# A nanobody against the strand surface of PriB

The nanobody covered a face of PriB, a bacterial replication restart protein, built mostly from β-strands, where hydrophobic side chains lay among several arginines. All structures and binding effects described here were computed, and however reasonable they look, none was measured.

The target sequence: MTTNNLVLSGTITRSRRFKSPAGIAHSVIMLEHKSQRYEADMLRNVYVQIQVILSGPRFESVADNLKAGVEVQVQGFMTLQQGRNGQNRLVIHAENVELKT

The starting nanobody: EVQLVESGGGVVQPGGSLRLSCAASGFTLDDYNMYWYRQAAGIERELIAAIIIFLDNYYVDSVKGRFTISRDNSENTMYLQMNSLRAEDTGLYYCARDKSEDYYEPKPENLIWGQGTLVTVSS

Predicted complex (target, then binder):
Amino acid sequence: MTTNNLVLSGTITRSRRFKSPAGIAHSVIMLEHKSQRYEADMLRNVYVQIQVILSGPRFESVADNLKAGVEVQVQGFMTLQQGRNGQNRLVIHAENVELKT
Amino acid sequence: EVQLVESGGGVVQPGGSLRLSCAASGFTLDDYNMYWYRQAAGIERELIAAIIIFLDNYYVDSVKGRFTISRDNSENTMYLQMNSLRAEDTGLYYCARDKSEDYYEPKPENLIWGQGTLVTVSS
């Protein structure tokens, strides 16, 4: 048994939509997260930029709201997207999204 | 200005190999879905392979296992490695990019096209 489940909130800095050749709708957003955390009694600044893909019809009702400047919380799993020239990107595949308007 | 320039076409015997190149300028390949189409005489262009951001590469059934799509971001160039070529692979090969970053379907009217490179497979 393995676990791959991540929850991250942040501000959308870029979004786009497309349909794959299979006809499935996708939204891709860049999520920017800034926070501070204590680690080993030291205050750390945390900064993350990560892409999130939201796939399939269950996200179509929210897709129009996934615009730059909007705050969201995503829940999903992470995977490396296999790179086309040997580079990989870490991507969150969303299972849920919540607008924090 | 967005430009796509195909090269690497030629005449090859059945069973041979070719590698096509699609040199891109005016944009970064890594940010866009990219496509290879081919067109045989008298037939509409056929989508044969695609690099789709954050998803697996797409191949039409007739080329699966024989063709490999790839990109090299340092050269801003997409490739199509074609192995085990057959006579029915003869045609004009086009690379293409999505017209828009917002919303699109991978139909010919929604794409920006190169000029094409001719592949002839004959004995």

Numbering ran sequentially along each chain, without an antibody scheme. Every swap was in the nanobody's binding loops, CDR1 to CDR3. Each mutant was made from, and compared with, the best design so far, called the template.

## CDR2 and its neighbours around PriB's F18

The first swap, I53L, changed a CDR2 residue that rested on PriB's F18. It was predicted to be tolerated, with no gain, and the template stayed. Leucine kept the contact, as one might expect of an isomer.

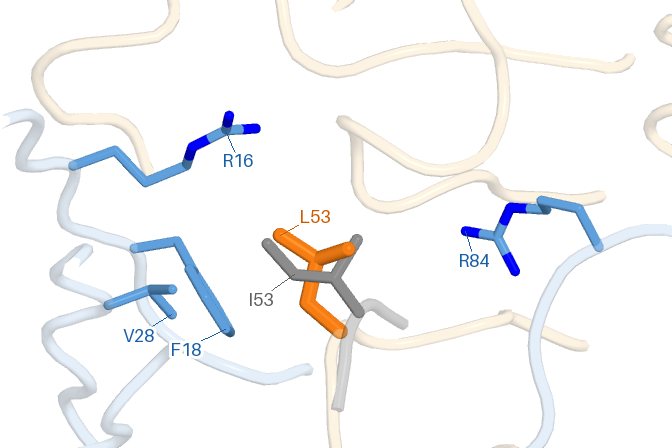
I53L near target R16, F18, V28 and R84, with the old side chain gray, the new orange and the target's residues blue. Throughout, dashed lines are the polar contacts of just the one model drawn; some don't hold up in repeat predictions, and the text doesn't count them.

I53L was then joined by F54Y, N57P and D102E. The binder's F54 lay against target V28, Q51, I53, Q81, R89 and V91, N57 had no lasting partner, and D102 grazed target R17. The predicted effect was neutral, and the swaps were left behind. Y54 made a hydrogen bond to target Q51 but left R89, while L53 only brushed the surface, so gains and losses may have cancelled.

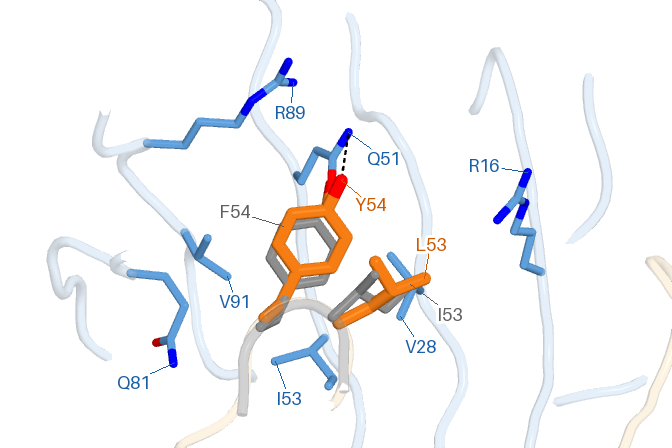
F54Y and I53L near target V28, Q51, I53 and V91.

Y32R and N33S in CDR1 came with Y103A and Y104W in CDR3. The first two positions skimmed PriB's R16 and F18, while the CDR3 tyrosines leaned on its R17 and F18 and hydrogen-bonded to its K19. This mutant was a poorer predicted binder. It could not be placed reliably, which left the cause open.

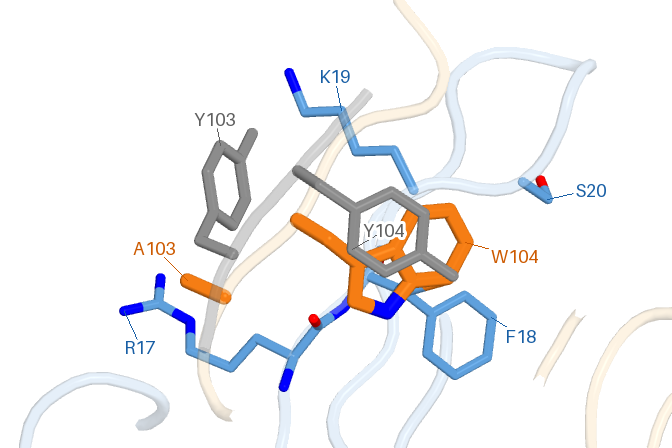
Y104W and Y103A beside target R17, F18 and K19.

Another mutant combined I52L, I53L, F54V and P106G. The three CDR2 residues spanned PriB from P21 and F18 to the patch around V28, and P106 lightly met its K19, S20 and P21. The set was predicted to be advantageous and became the template. V54 kept the hydrophobic contacts with target V28, I53 and V91, and its backbone hydrogen-bonded to Q81. L53 now reached target R16, L55 reached target F18, and D31 gained a salt bridge to target R14. A smaller residue at 54 may have let the loop settle, although no swap could be credited alone.

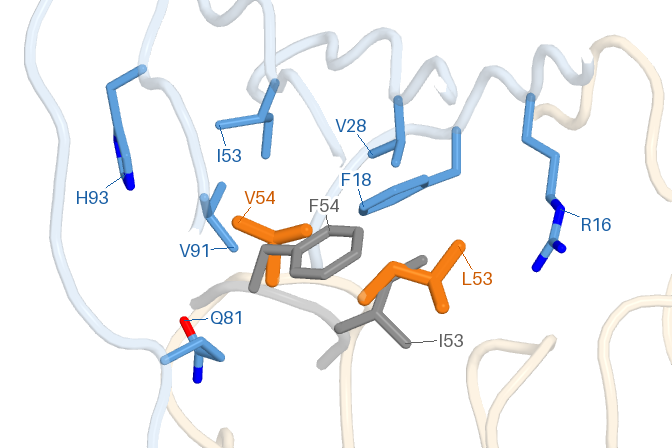
F54V and I53L among target F18, V28, I53, Q81 and V91.

## CDR1 and the target's arginines

D31Y replaced the aspartate that paired with PriB's R14 and bonded through its backbone to R16. The predicted effect was negative. The backbone bond survived, but the salt bridge vanished, as did the links from E101 to target R14 and from V54 to target Q81. The charge had probably helped to position several loops.

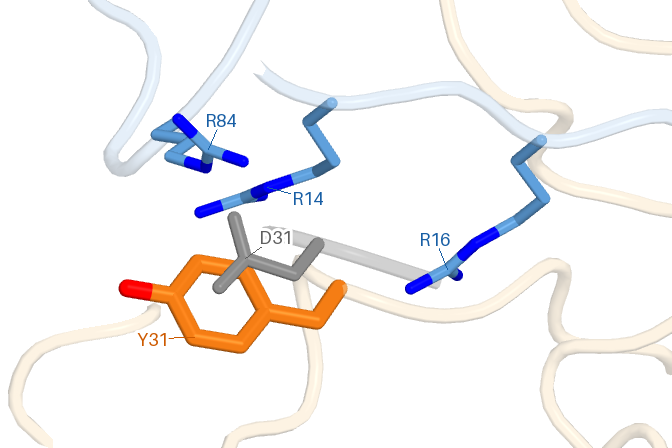
D31Y with target R14, R16 and R84.

D30R, N33D, L52E and L53I came together. D30 had formed salt bridges with PriB's R84 and R89, and the other three had covered its F18, P21 and R16. They were predicted to destabilize the complex severely, and no dependable arrangement emerged. An arginine facing arginines, and acids on nonpolar surface, were both plausible causes.

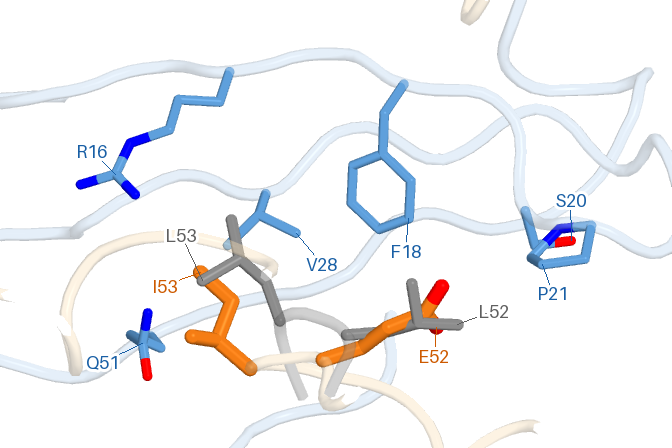
L53I and L52E, overlaid on the template's pose, near target R16, F18 and P21.

## CDR2 along PriB's P21 and H26

L55T altered a leucine nestled against target F18, H26 and I53. This one swap was predicted to be very damaging and left the binding geometry uncertain. Threonine, shorter and more polar, presumably could not span those three side chains.

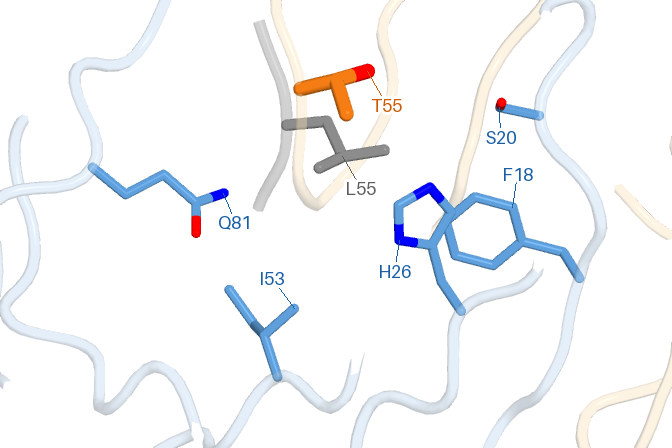
L55T beside target F18, H26 and I53.

Y58G removed a ring that lay on PriB's P21. The result was a poorer predicted binder, without a clear placement. Aromatic rings stack well on proline, so lost packing was a likely cause, perhaps along with a looser backbone.

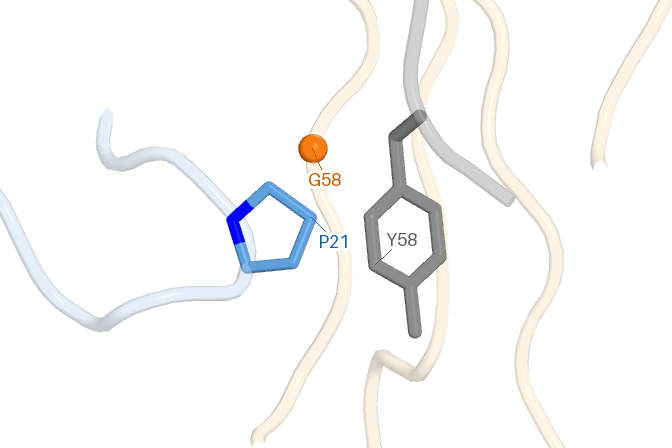
Y58G opposite target P21.

L52N, L55Y, Y58E and E101S changed two residues on target P21, the leucine by target H26, and a salt-bridge partner of target R14. The predicted effect was strongly negative. No new contacts could be trusted, but the single swaps at 55 and 58 suggested disrupted CDR2 packing.

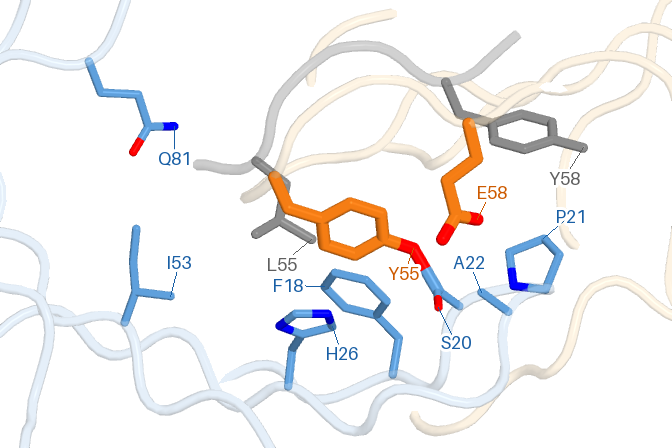
L55Y and Y58E near target F18, P21 and H26.

N33F, L52F, L53F and Y104R reworked the residues covering PriB's R16, F18 and P21, including Y104, which shared a backbone hydrogen bond with its R17. This was a far poorer predicted binder, with no settled orientation. Three new rings may have crowded the site, and the arginine may have been repelled by the basic strand.

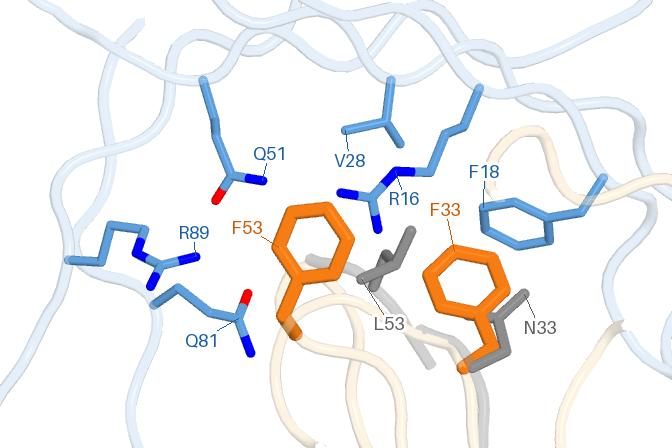
L53F and N33F, overlaid on the template's pose, around target R16, F18 and V28.

## CDR3 and the patch around PriB's V28

E101R reversed the charge of a CDR3 residue that paired with target R14 and lay against R16. It was predicted to destabilize the complex greatly. The new contacts were unresolved, but repulsion by those two arginines was the natural inference.

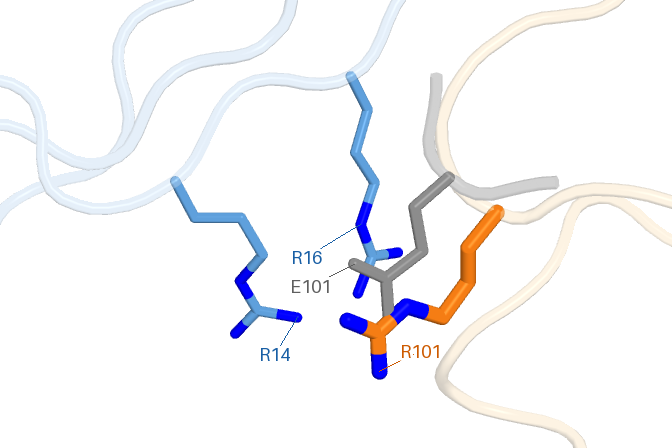
E101R facing target R14 and R16.

D30F, L53Y, V54F and Y58A replaced, respectively, partners of PriB's R84 and R89, its R16 and F18, its V28 patch, and its P21. Together they were predicted to be highly damaging, and gave no reliable complex. Lost salt bridges, added bulk and the missing ring at 58 could each have contributed.

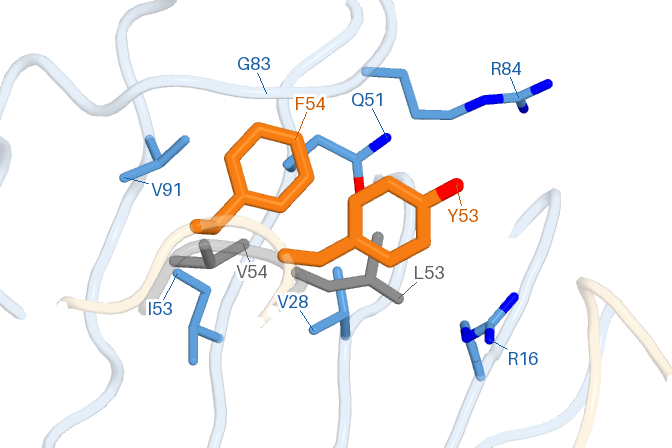
V54F and L53Y near target R16, V28, I53 and V91.

V54L and L55F enlarged two residues touching target I53, while Y103D and Y104I removed the rings on target R17 and F18. The predicted effect was sharply negative, and the position on PriB was undefined. Hydrophobicity without the matching shape may have been insufficient in CDR2, though the CDR3 swaps could equally have been responsible.

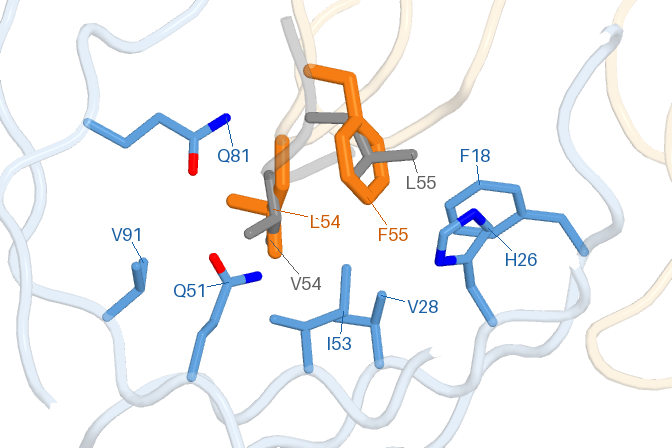
V54L and L55F among target F18, H26, V28 and I53.

V54A, E101T, Y103Q and E105W changed residues that met PriB's V28 patch, R14, R17 and, faintly, K19. The combination was predicted to be tolerated, without displacing the template. A54 still reached target V28, I53 and V91. T101 lost the salt bridge but stayed against target R16, and W105 settled on target R17 as Q103 drew back, possibly compensating.

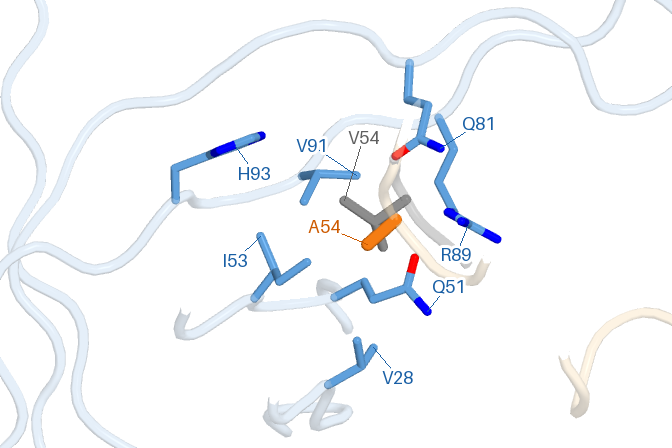
V54A with target V28, I53, Q81 and V91.

V54G stripped away the side chain that sat on target V28, I53 and V91. It was predicted to destabilize the complex. Glycine made only glancing contacts and L55 lost target I53, although D102 gained a backbone bond to target R17. The patch seemed to need at least a methyl group.

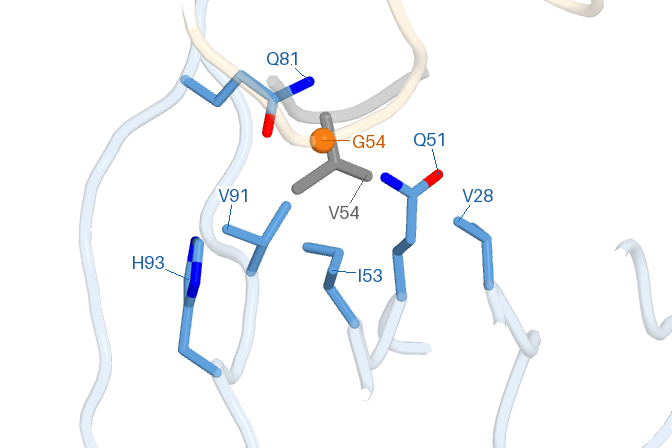
V54G near target V28, Q51, I53 and V91.

## The strand from PriB's R14 to F18, and the adjoining surface

D31Q put a neutral amide in place of the acid paired with target R14. The swap was predicted to be damaging, and its contacts could not be assigned. As with tyrosine, losing the negative charge was the likely reason.

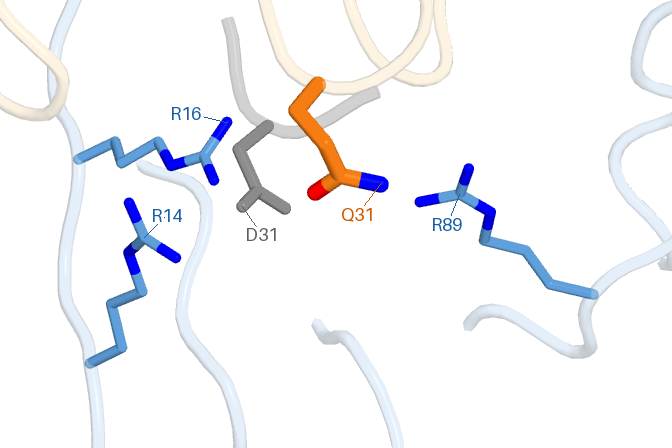
D31Q beside target R14, R16 and R89.

L53V, V54F, E101S and Y103D altered residues on PriB's F18, V28 patch, R14 and R17, in that order. The mutant was a much poorer predicted binder. With no credible model of its interface, the loss could not be traced to either loop.

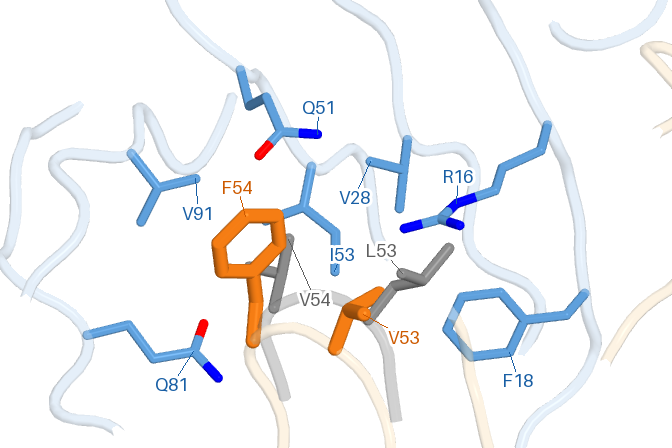
V54F and L53V near target F18, V28, I53 and V91.

D102E added one methylene to a CDR3 acid that only grazed target R17. It was predicted to stabilize the complex greatly and became the template. E102 formed a backbone-to-backbone hydrogen bond with target R17, and Y104 gained contact with target R16. Some packing by D31, L47 and E101 was lost. Because the new bond used the backbone, the longer side chain probably acted indirectly, by seating CDR3 along the strand. The same swap had made no such bond in the earlier neutral combination, so its value apparently depended on the surrounding sequence.

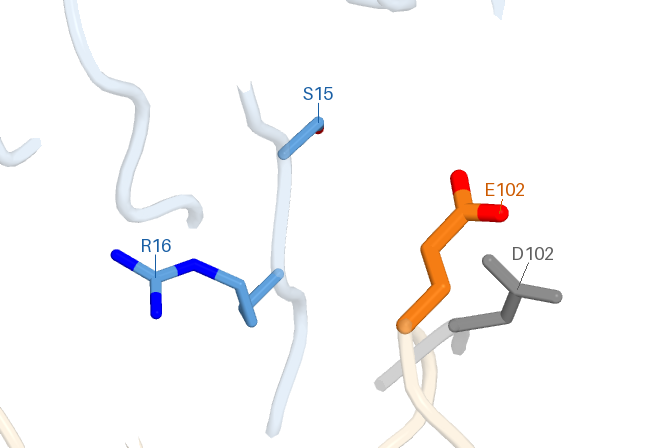
D102E with target S15 and R16.

L53V, V54Y, L55Y and Y58M recast the CDR2 residues covering PriB's F18, V28, H26 and P21. The predicted effect was heavily negative, with no trustworthy placement. Tyrosine at 54 had been tolerated in another setting, so the trouble may have come from two adjacent tyrosines or from the other swaps.

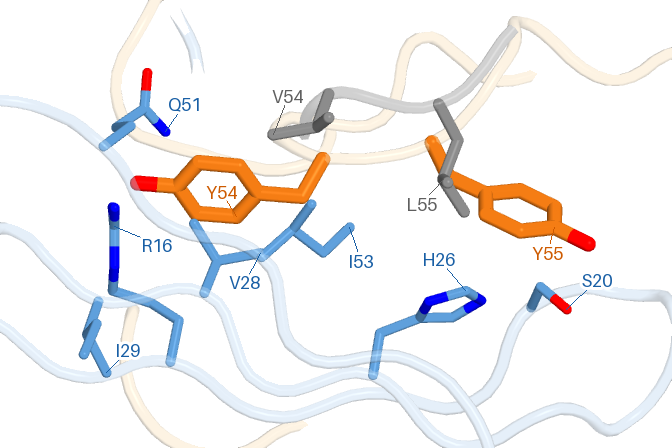
V54Y and L55Y, overlaid on the template's pose, near target H26, V28 and I53.

## The whole interface

The best design carried I52L, I53L, F54V, D102E and P106G. It was a far better predicted binder than the start, with an interface modelled at moderate confidence.

Its sequence: EVQLVESGGGVVQPGGSLRLSCAASGFTLDDYNMYWYRQAAGIERELIAAILLVLDNYYVDSVKGRFTISRDNSENTMYLQMNSLRAEDTGLYYCARDKSEEYYEGKPENLIWGQGTLVTVSS

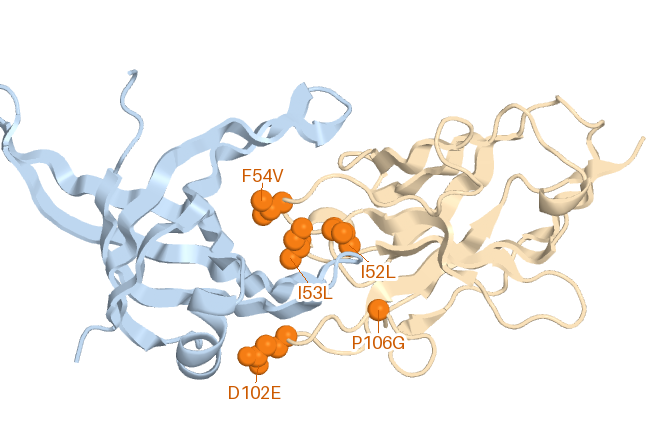
The final complex, with PriB pale blue, the nanobody pale orange and the changed side chains as orange spheres.

The predictions favored a compact, hydrophobic CDR2: leucines at 52, 53 and 55 over PriB's P21, F18 and H26, a small nonpolar residue at 54 on its V28, I53 and V91, and tyrosine at 58 against its P21. Single swaps supported 54, 55 and 58 most directly.

Around that core they favored acids toward the target's arginines, notably D31, although it kept only its backbone bond in the final model. D30 and E101 supplied salt bridges, with threonine tolerated at 101 in one combination. E102 and Y104 held CDR3 against the backbone of target R17. The predictions disfavored a positive charge at 101, a neutral residue at 31, glycine at 54 or 58, a short polar residue at 55 and, less certainly, several bulkier side chains in CDR2 at once.